# Changes to an antibody Fv against a Ruminiclostridium DUF2634 protein

A tryptophan on a strand marks one side of the site studied on this DUF2634 domain-containing protein from Ruminiclostridium, with tyrosines and acidic residues lining the rest. All structures and binding effects described here were computed, not measured.

Target sequence: MEIEDFVLDDHYYETEAEGVLVKIHKDSMNQNTVAYANKILDLYFYKKPEIIEYILNYCVLDFYEGNYNRDEILERLKEADIEIVNDRWGCLSWKKHDLDEHIIQVEFNDEMQLSYVSIES

Starting Fv: VH: EVQLVESGGGLVKPGGSLKLSCAASGFKYKFSQESWVRQSPEKRLEWVATIIGRNSDTYYPDSVKGRFTISRDNAKNTLYLQMSSLRSDDTAIYYCTRSLQIKKRKMYWGQGTILTVSS VL: DIVVTQSPKFMSTSAGDRVSITCKARQDIGPGMNWYQQKPGQSPKLLIYRASNRYTGVPDRFTGSGSGTDFTLTISSVQSEDVADYFCQQFTIQSQTFGAGTKLELK

The predicted pose of the binder on its target:
């Protein structure tokens, strides 16, 4: 992704790359955050099985217990959106999944070091 | 009503062992981030163990690694801290904590249980 | 283990004053800093999580700021009920580190 590929929409500069929506906070947009976004996009696809196991392990399986099992969650989850806050951290968001109306998020820093998982309305 | 209640503290000699318990009630979700945090007589706070997720992943600082074991019984909604090879500098109030983020951050602390390690 | 340095250790102030407490992490932790208040005989109470979010029921005179390595808790107008110990905490799933604490007193 190049800086010119991003289009401002409200608070974010946005583009789509490899079927993934990538958003950079407008106040942080520069060449360094674009470079970080490219690194995170590559790491997302490389680490995707680990990322999915991480979110299932911490709250997603517990939250959907009684409604969906593991295989049903995996089938319905779809791709994450990538949100870059600055050149050091951001989050992954599953908004367009086929589970329910909630948003599943996980924070990351550095080279996709995963942190807190949340389920939002 | 959400509540965390620690128990099992007491007086132990150096080199001894003790198991702490933390009974949880009123929680909707089972697999939050659960931790033990201790506070020394000098009021220093130190994290000593975490158990998290359905896989029961565990983490420890170097100061207690190999001596302390965190575990839980999900059927009883109870968290444990097994402590061995106790030293005088393990003397503290031991708190259990629970954290999760569903809608907003939820953070809970118990009232603490006192461990004294002394000759 | 991430080293966190909290300052000052002691603070004596007058009611209505603006005060600030700082914590520095040795490495970039993003927004991963919490702030706690502790009164005698009580467990710590969460004030601020993720650097700047007020926990439920916390008065808006308490403000957290910073990201990365440098973090600040500010009390915009100190009240008598704010006399307590204050701790920062680097808080991740893999590790947690508390600052040494700050004792806030009124003159």
């Amino acid at each position: 992704m190049e800086i010119e590929d991003f289009v401002l929409d409200d608070h974010y500069y946005e583009t789509e790359a490899e079927g993934v929506l990538v958003k950079i906070h407008k106040d942080s947009m520069n060449q360094n955050t674009v470079a970080y976004a490219n690194k995170i996009l590559d790491l997302y696809f490389y680490k995707k099985p680990e990322i999915i196991e991480y979110i299932l392990n911490y709250c997603v399986l517990d939250f959907y217990e009684g409604n969906y099992n593991r295989d049903e969650i995996l089938e319905r989850l779809k791709e994450a959106d990538i949100e870059i806050v600055n050149d050091r951290w951001g989050c992954l968001s599953w908004k367009k999944h086929d589970l329910d109306e909630h948003i599943i998020q996980v924070e990351f820093n550095d080279e996709m070091q995963l942190s807190y998982v949340s389920i939002e309305s | 009503e959400v509540q965390l209640v620690e128990s099992g503290g007491g007086l132990v000699k150096p080199g001894g062992s003790l198991k702490l318990s933390c009974a949880a009630s009123g929680f909707k979700y089972k697999f939050s981030q659960e931790s033990w945090v201790r506070q020394s007589p000098e009021k220093r706070l130190e994290w000593v163990a975490t158990i998290i997720g359905r896989n029961s992943d565990t983490y420890y600082p170097d100061s207690v690694k190999g001596r302390f074991t965190i575990s839980r019984d999900n059927a009883k909604n109870t968290l444990y801290l097994q402590m061995s090879s106790l030293r005088s500098d393990d003397t503290a109030i031991y708190y259990c904590t629970r954290s999760l983020q569903i809608k907003k951050r939820k953070m809970y602390w118990g009232q603490g249980t006192i461990l004294t390690v002394s000759s | 283990d991430i080293v966190v340095t909290q300052s000052p250790k002691f603070m004596s102030t007058s009611a209505g004053d603006r005060v600030s407490i700082t914590c520095k992490a040795r490495q970039d932790i993003g927004p991963g800093m919490n702030w706690y208040q502790q009164k005698p005989g009580q467990s710590p109470k969460l004030l601020i999580y993720r650097a700047s979010n007020r926990y439920t029921g916390v008065p808006d005179r308490f403000t957290g700021s910073g990201s990365g390595t440098d973090f600040t808790l500010t009390i915009s107008s100190v009240q008598s009920e704010d006399v307590a110990d204050y701790f920062c905490q680097q808080f991740t799933i893999q590790s947690q580190t508390f600052g040494a604490g700050t004792k806030l007193e009124l003159k």

Numbering is sequential along each chain. Binder residues are prefixed VH or VL, and all others belong to the target. Each round was compared with the parent sequence, the best design up to that point.

## Round 1: VH N55Q + VL R50L

VH Asn55 in CDR-H2 hydrogen-bonded to Asn57, and VL Arg50 in CDR-L2 formed a salt bridge with Glu107. The pair of changes was predicted to be unfavorable for binding. No reliable pose emerged. Leucine cannot keep the salt bridge and glutamine may overreach Asn57, but the two effects could not be separated.

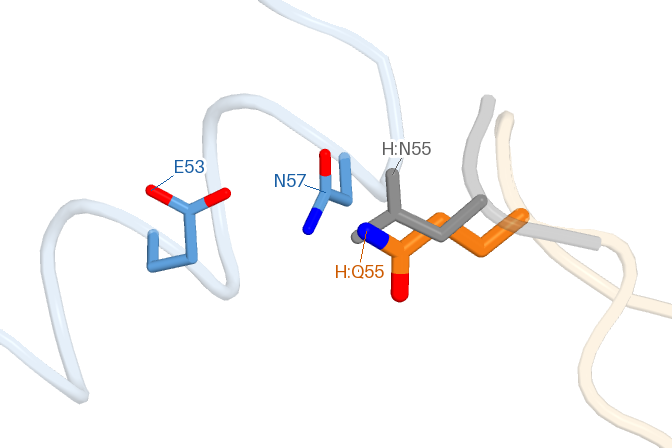
VH N55Q beside Glu53 and Asn57, with the old side chain gray, the new one orange and target residues blue. Each close-up shows one of several predicted models, with close polar atoms joined by dashes; the text follows the consensus of the predictions, so the two can differ.

## Round 2: VL G30R

VL Gly30 in CDR-L1 only grazed Trp89. Arginine here was a predicted setback. The complex could not be modelled with confidence; a positive charge may be unwelcome so near Arg88.

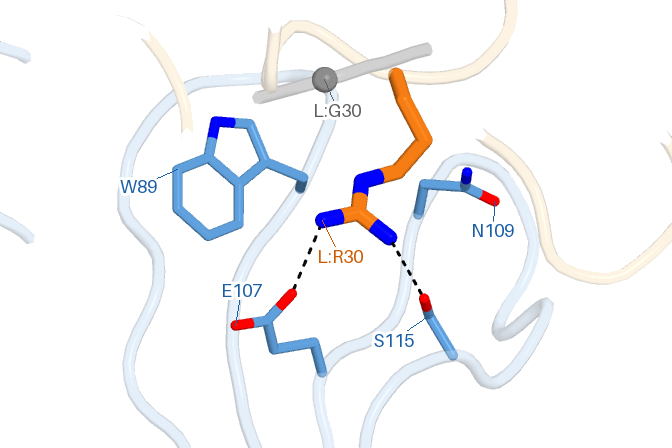
VL G30R with Trp89, Glu107 and Asn109.

## Round 3: VH R54S

VH Arg54 in CDR-H2 hydrogen-bonded to Asn57 through its backbone and rested against Leu61. The serine variant was predicted to bind worse. Its placement was uncertain. Serine retains the backbone groups, so arginine's length or charge probably mattered.

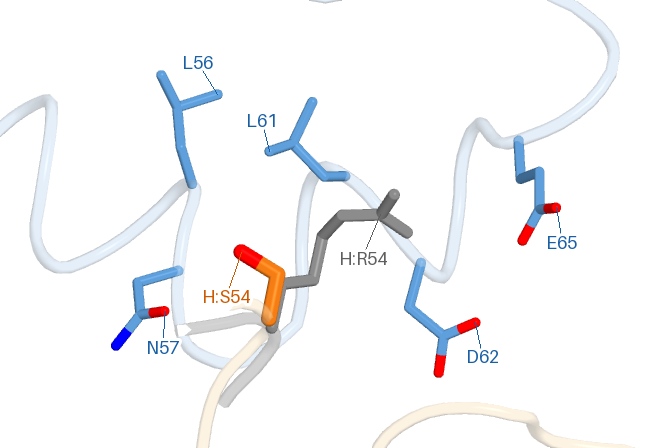
VH R54S with Asn57, Leu61, Asp62 and Glu65.

## Round 4: VH G53S

VH Gly53 in CDR-H2 lightly touched Asn57 and Tyr58. Relative to the parent sequence, the computed outcome was a loss. No dependable pose was found, perhaps because even a small side chain crowds the loop against the target helix.

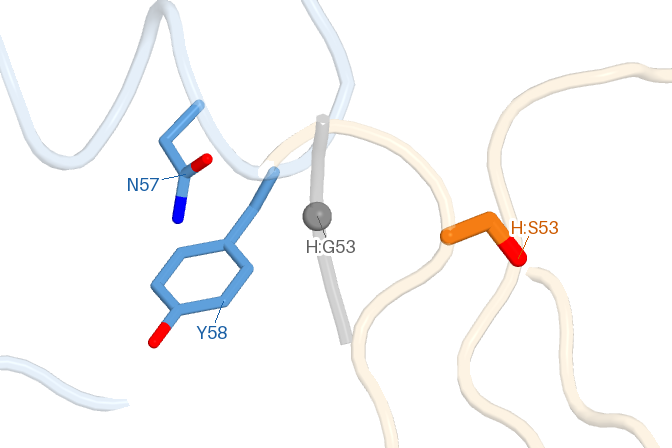
VH G53S with Asn57 and Tyr58.

## Round 5: VL G30I

VL Gly30, at the edge of Trp89, was replaced with isoleucine. Predicted affinity was essentially unaltered, and the change was not kept. VL Ile30 packed against Arg88, Trp89 and Asn109, but the backbone hydrogen bond from VH Lys30 to Asp62 disappeared. The position apparently had room for an uncharged side chain, without net benefit.

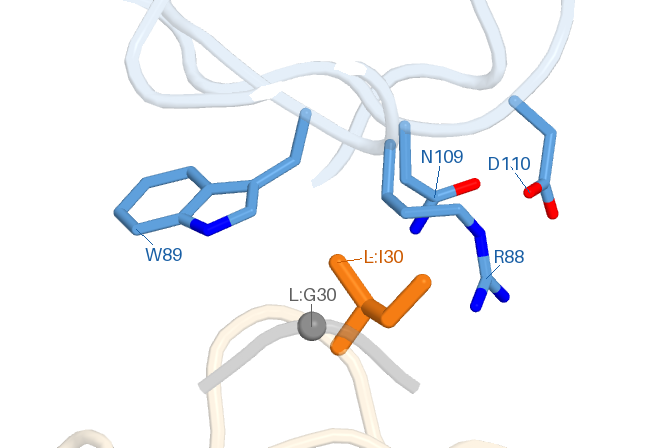
VL G30I with Arg88, Trp89 and Asn109.

## Round 6: VL P31N

VL Pro31 in CDR-L1 lay against Trp89. The change was predicted to hurt binding. The variant had no well-defined pose. Proline's rigid, nonpolar ring probably suits the indole better than a flexible, polar asparagine.

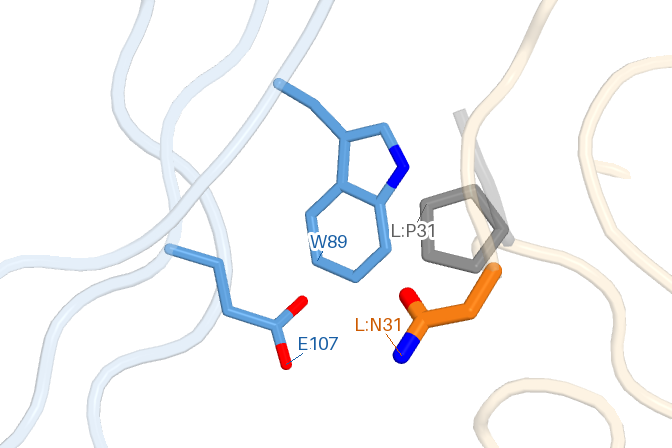
VL P31N with Trp89 and Glu107.

## Round 7: VH Q33E

VH Gln33 in CDR-H1 made marginal contact with Tyr116. Glutamate was predicted to be favorable for binding and entered the parent sequence. It packed against Tyr116, while VL Arg50 settled against Glu107 and VL Gln94 against Gln113. However, VH Asp57 lost its hydrogen bond to Tyr58, and VL Asp28 approached the like-charged Asp87. These mixed shifts did not clearly explain the gain.

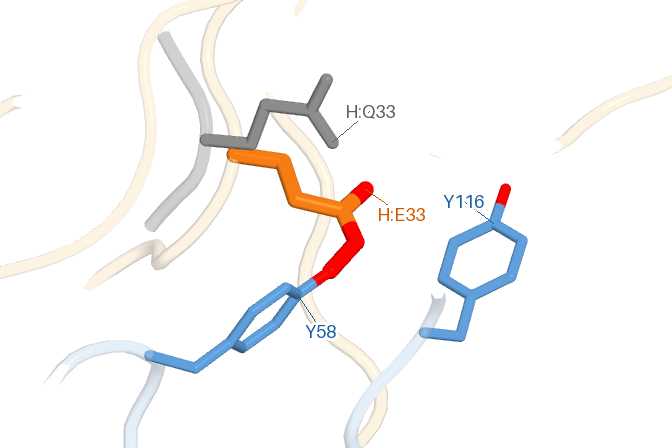
VH Q33E with Tyr58 and Tyr116.

## Round 8: VH S32G + VL Q94H

VH Ser32 in CDR-H1 brushed Tyr58; VL Gln94 in CDR-L3 touched Gln113 and hydrogen-bonded to the Leu114 backbone. Together the changes were a predicted improvement, and both were carried forward.

VH Gly32 formed a backbone-to-backbone hydrogen bond with Tyr58. VL His94 kept the earlier contacts, adding a hydrogen bond to Gln113 and packing against Leu114. In CDR-H3, VH Leu100 reached Tyr58 and Cys59, and VH Gln101 bonded to Glu120. A few contacts lapsed, including that of VH Arg54 with Leu61. A closer fit seemed likely, though neither change could be credited alone.

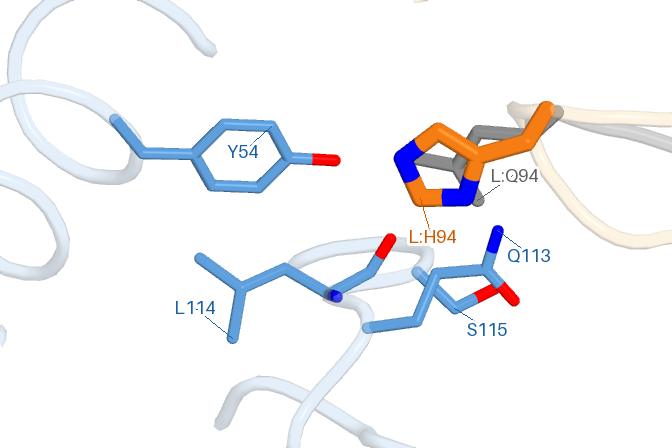
VL Q94H with Gln113, Leu114 and Ser115.

## Round 9: VH R54L + VL I93L

VH Arg54 shared a backbone hydrogen bond with Asn57, and VL Ile93 in CDR-L3 packed against Tyr58, Ser115 and Tyr116. The variant was predicted to bind much worse. It yielded no trustworthy pose. Removing the arginine may have contributed, as in round 3, but the share due to VL I93L was unknown.

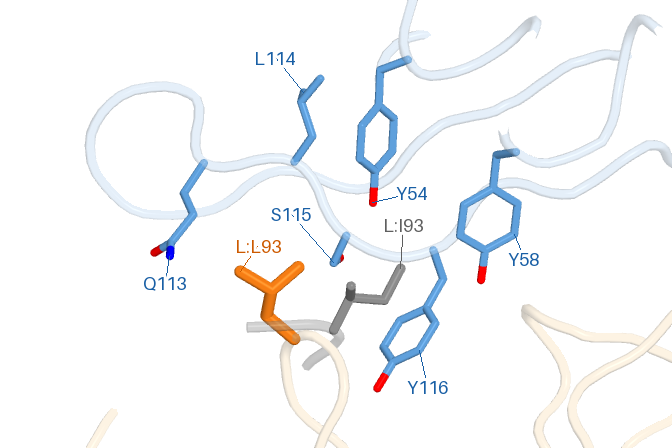
VL I93L with Tyr58, Ser115 and Tyr116.

## Round 10: VH I102S + VH R105I

In CDR-H3, VH Ile102 contacted Phe63 and Ile119, while VH Arg105 skimmed Tyr116. The computed outcome was a large loss. The binding mode was unresolved. Serine would poorly cover the hydrophobic Phe63 and Ile119, a plausible cause that was not tested separately.

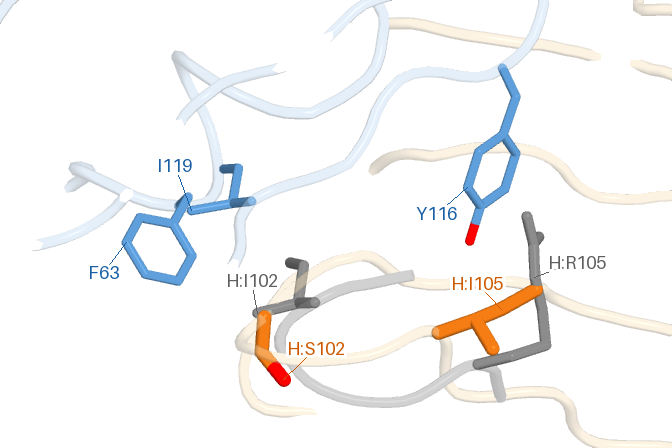
VH I102S + VH R105I with Phe63, Tyr116 and Ile119.

## Round 11: VL I93W

VL Ile93 lay against Tyr58, Ser115 and Tyr116. With tryptophan, predicted affinity was about the same, so the parent sequence stood. The indole reached Trp89, Phe108 and Asn109 and kept Ser115, but gave up both tyrosines, apparently trading one surface for another of similar value.

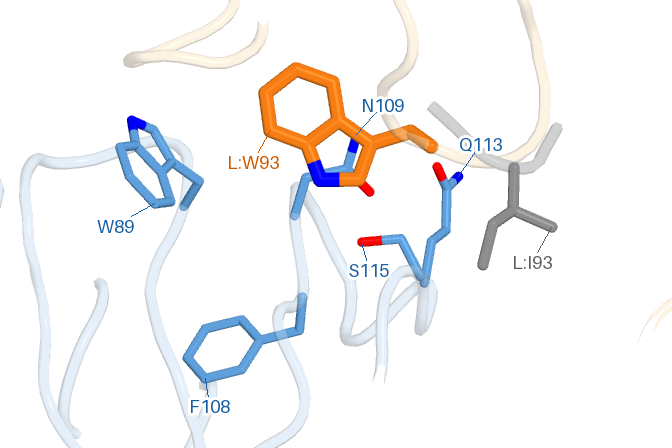
VL I93W with Trp89, Phe108, Asn109 and Ser115.

## Round 12: VH I52L

VH Ile52 in CDR-H2 packed against Tyr58. The change was predicted to hurt binding severely. No convincing pose remained. Because the two residues are isomers, shape was the likely issue: isoleucine's branch near the backbone may fit the ring or brace the loop.

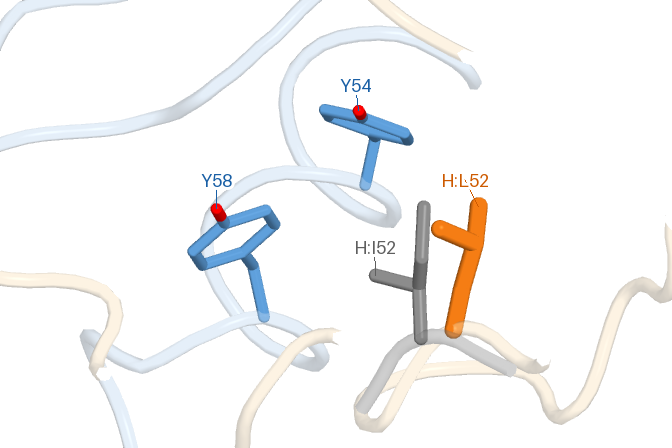
VH I52L with Tyr54 and Tyr58.

## Round 13: VL G32H

VL Gly32 in CDR-L1 had no consistent contact with the target. Histidine was predicted to be favorable for binding and was retained. It packed against Trp89 and hydrogen-bonded to Glu107, although VL Ile93 lost touch with Tyr58. A ring that also donates hydrogen bonds probably suited this gap between an aromatic and an acidic residue.

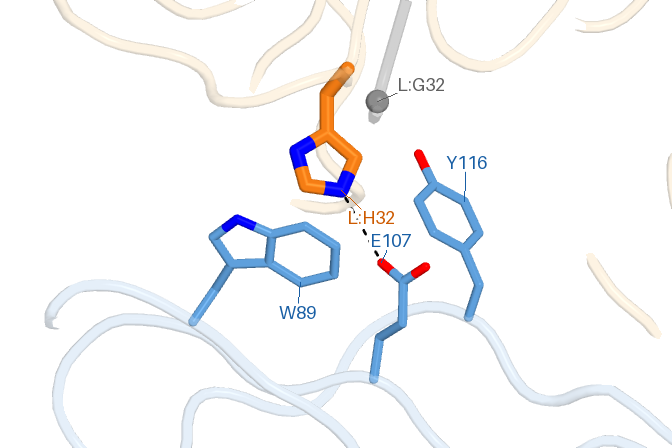
VL G32H with Trp89, Glu107 and Tyr116.

## Round 14: VH N55Y

VH Asn55 rested against Asn57. Tyrosine was a major predicted setback. It contacted Asn57 and Leu61 and hydrogen-bonded to Arg70, and VL Asp28 gained packing against Arg88. Yet VH Gly32 lost its bond to Tyr58, VL His32 left Trp89, and VL His94 no longer packed against Gln113. The bulky ring may have shifted the whole Fv.

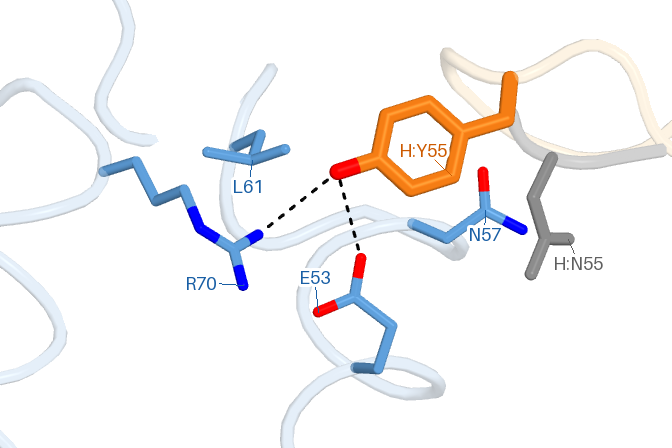
VH N55Y with Asn57, Leu61 and Arg70.

## Round 15: VH G32T + VH R54H

VH Gly32 and VH Arg54 made backbone-to-backbone hydrogen bonds with Tyr58 and Asn57, respectively, and the arginine also packed against Asn57. The variant was predicted to bind far worse. It could not be placed reliably. Either change might have disturbed this close approach to the helix.

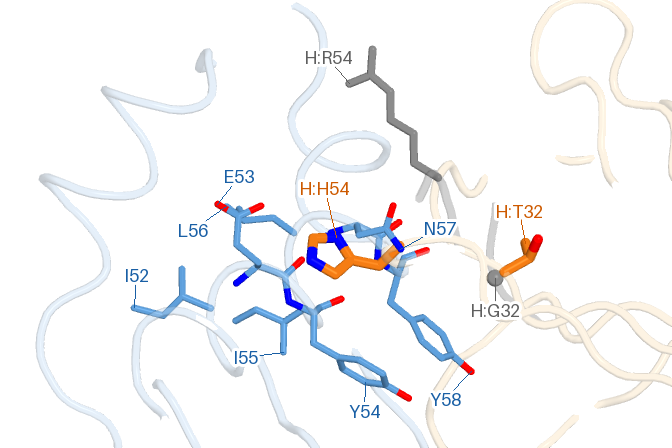
VH G32T + VH R54H with Asn57 and Tyr58.

## Round 16: VL I93W

The parent sequence now included VL His32, and VL Ile93 packed only against Ser115. The computed outcome for tryptophan was a gain, and it was kept. VL Trp93 contacted Trp89, Phe108, Asn109 and Gln113, hydrogen-bonded to the Gln113 backbone, and used its own backbone to bond to Tyr116. VL His32 also reached Tyr116. Unlike in round 11, the isoleucine had no tyrosine contacts to surrender, which may explain the difference.

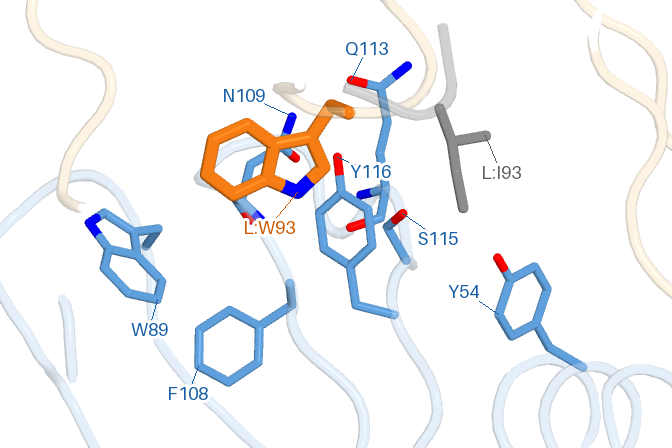
VL I93W with Trp89, Phe108, Asn109, Gln113 and Tyr116.

## Final design and what the target favors

The best design combined VH S32G + VH Q33E + VL G32H + VL I93W + VL Q94H. It was predicted to bind far better than the starting Fv, with a confidently modelled interface.

Final Fv: VH: EVQLVESGGGLVKPGGSLKLSCAASGFKYKFGEESWVRQSPEKRLEWVATIIGRNSDTYYPDSVKGRFTISRDNAKNTLYLQMSSLRSDDTAIYYCTRSLQIKKRKMYWGQGTILTVSS VL: DIVVTQSPKFMSTSAGDRVSITCKARQDIGPHMNWYQQKPGQSPKLLIYRASNRYTGVPDRFTGSGSGTDFTLTISSVQSEDVADYFCQQFTWHSQTFGAGTKLELK

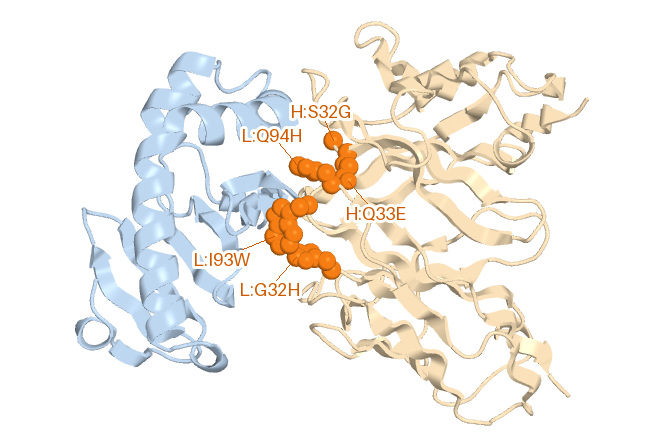
The final complex, with the target pale blue, the binder pale orange and changed side chains as orange spheres.

Around Trp89, the predictions favored rings: VL Pro31, VL His32, which also bonded to Glu107, and VL Trp93 once that histidine was present. Charged partners flanked them, VL Asp28 for Arg88 and VL Arg50 for Glu107. VL Phe91 covered Tyr116, and VL His94 bonded to the Leu114 backbone.

Along Asn57 and Tyr58, the predictions favored a precise fit, with branched VH Ile52, minimal VH Gly53, long VH Arg54 and compact, polar VH Asn55. Glutamate was preferred to glutamine at VH 33, and VH Gly32 was favored together with VL His94. Hydrophobic VH Leu100 and VH Ile102 covered Tyr58, Phe63 and Ile119, while backbone hydrogen bonds tied CDR-H1 to Asp62 and CDR-H3 to Ile119.

The predictions argued against reshaping or enlarging the CDR-H2 contact residues, placing arginine at VL 30, or replacing VL Pro31 with asparagine. Added contacts were not favored when they came at the cost of established ones.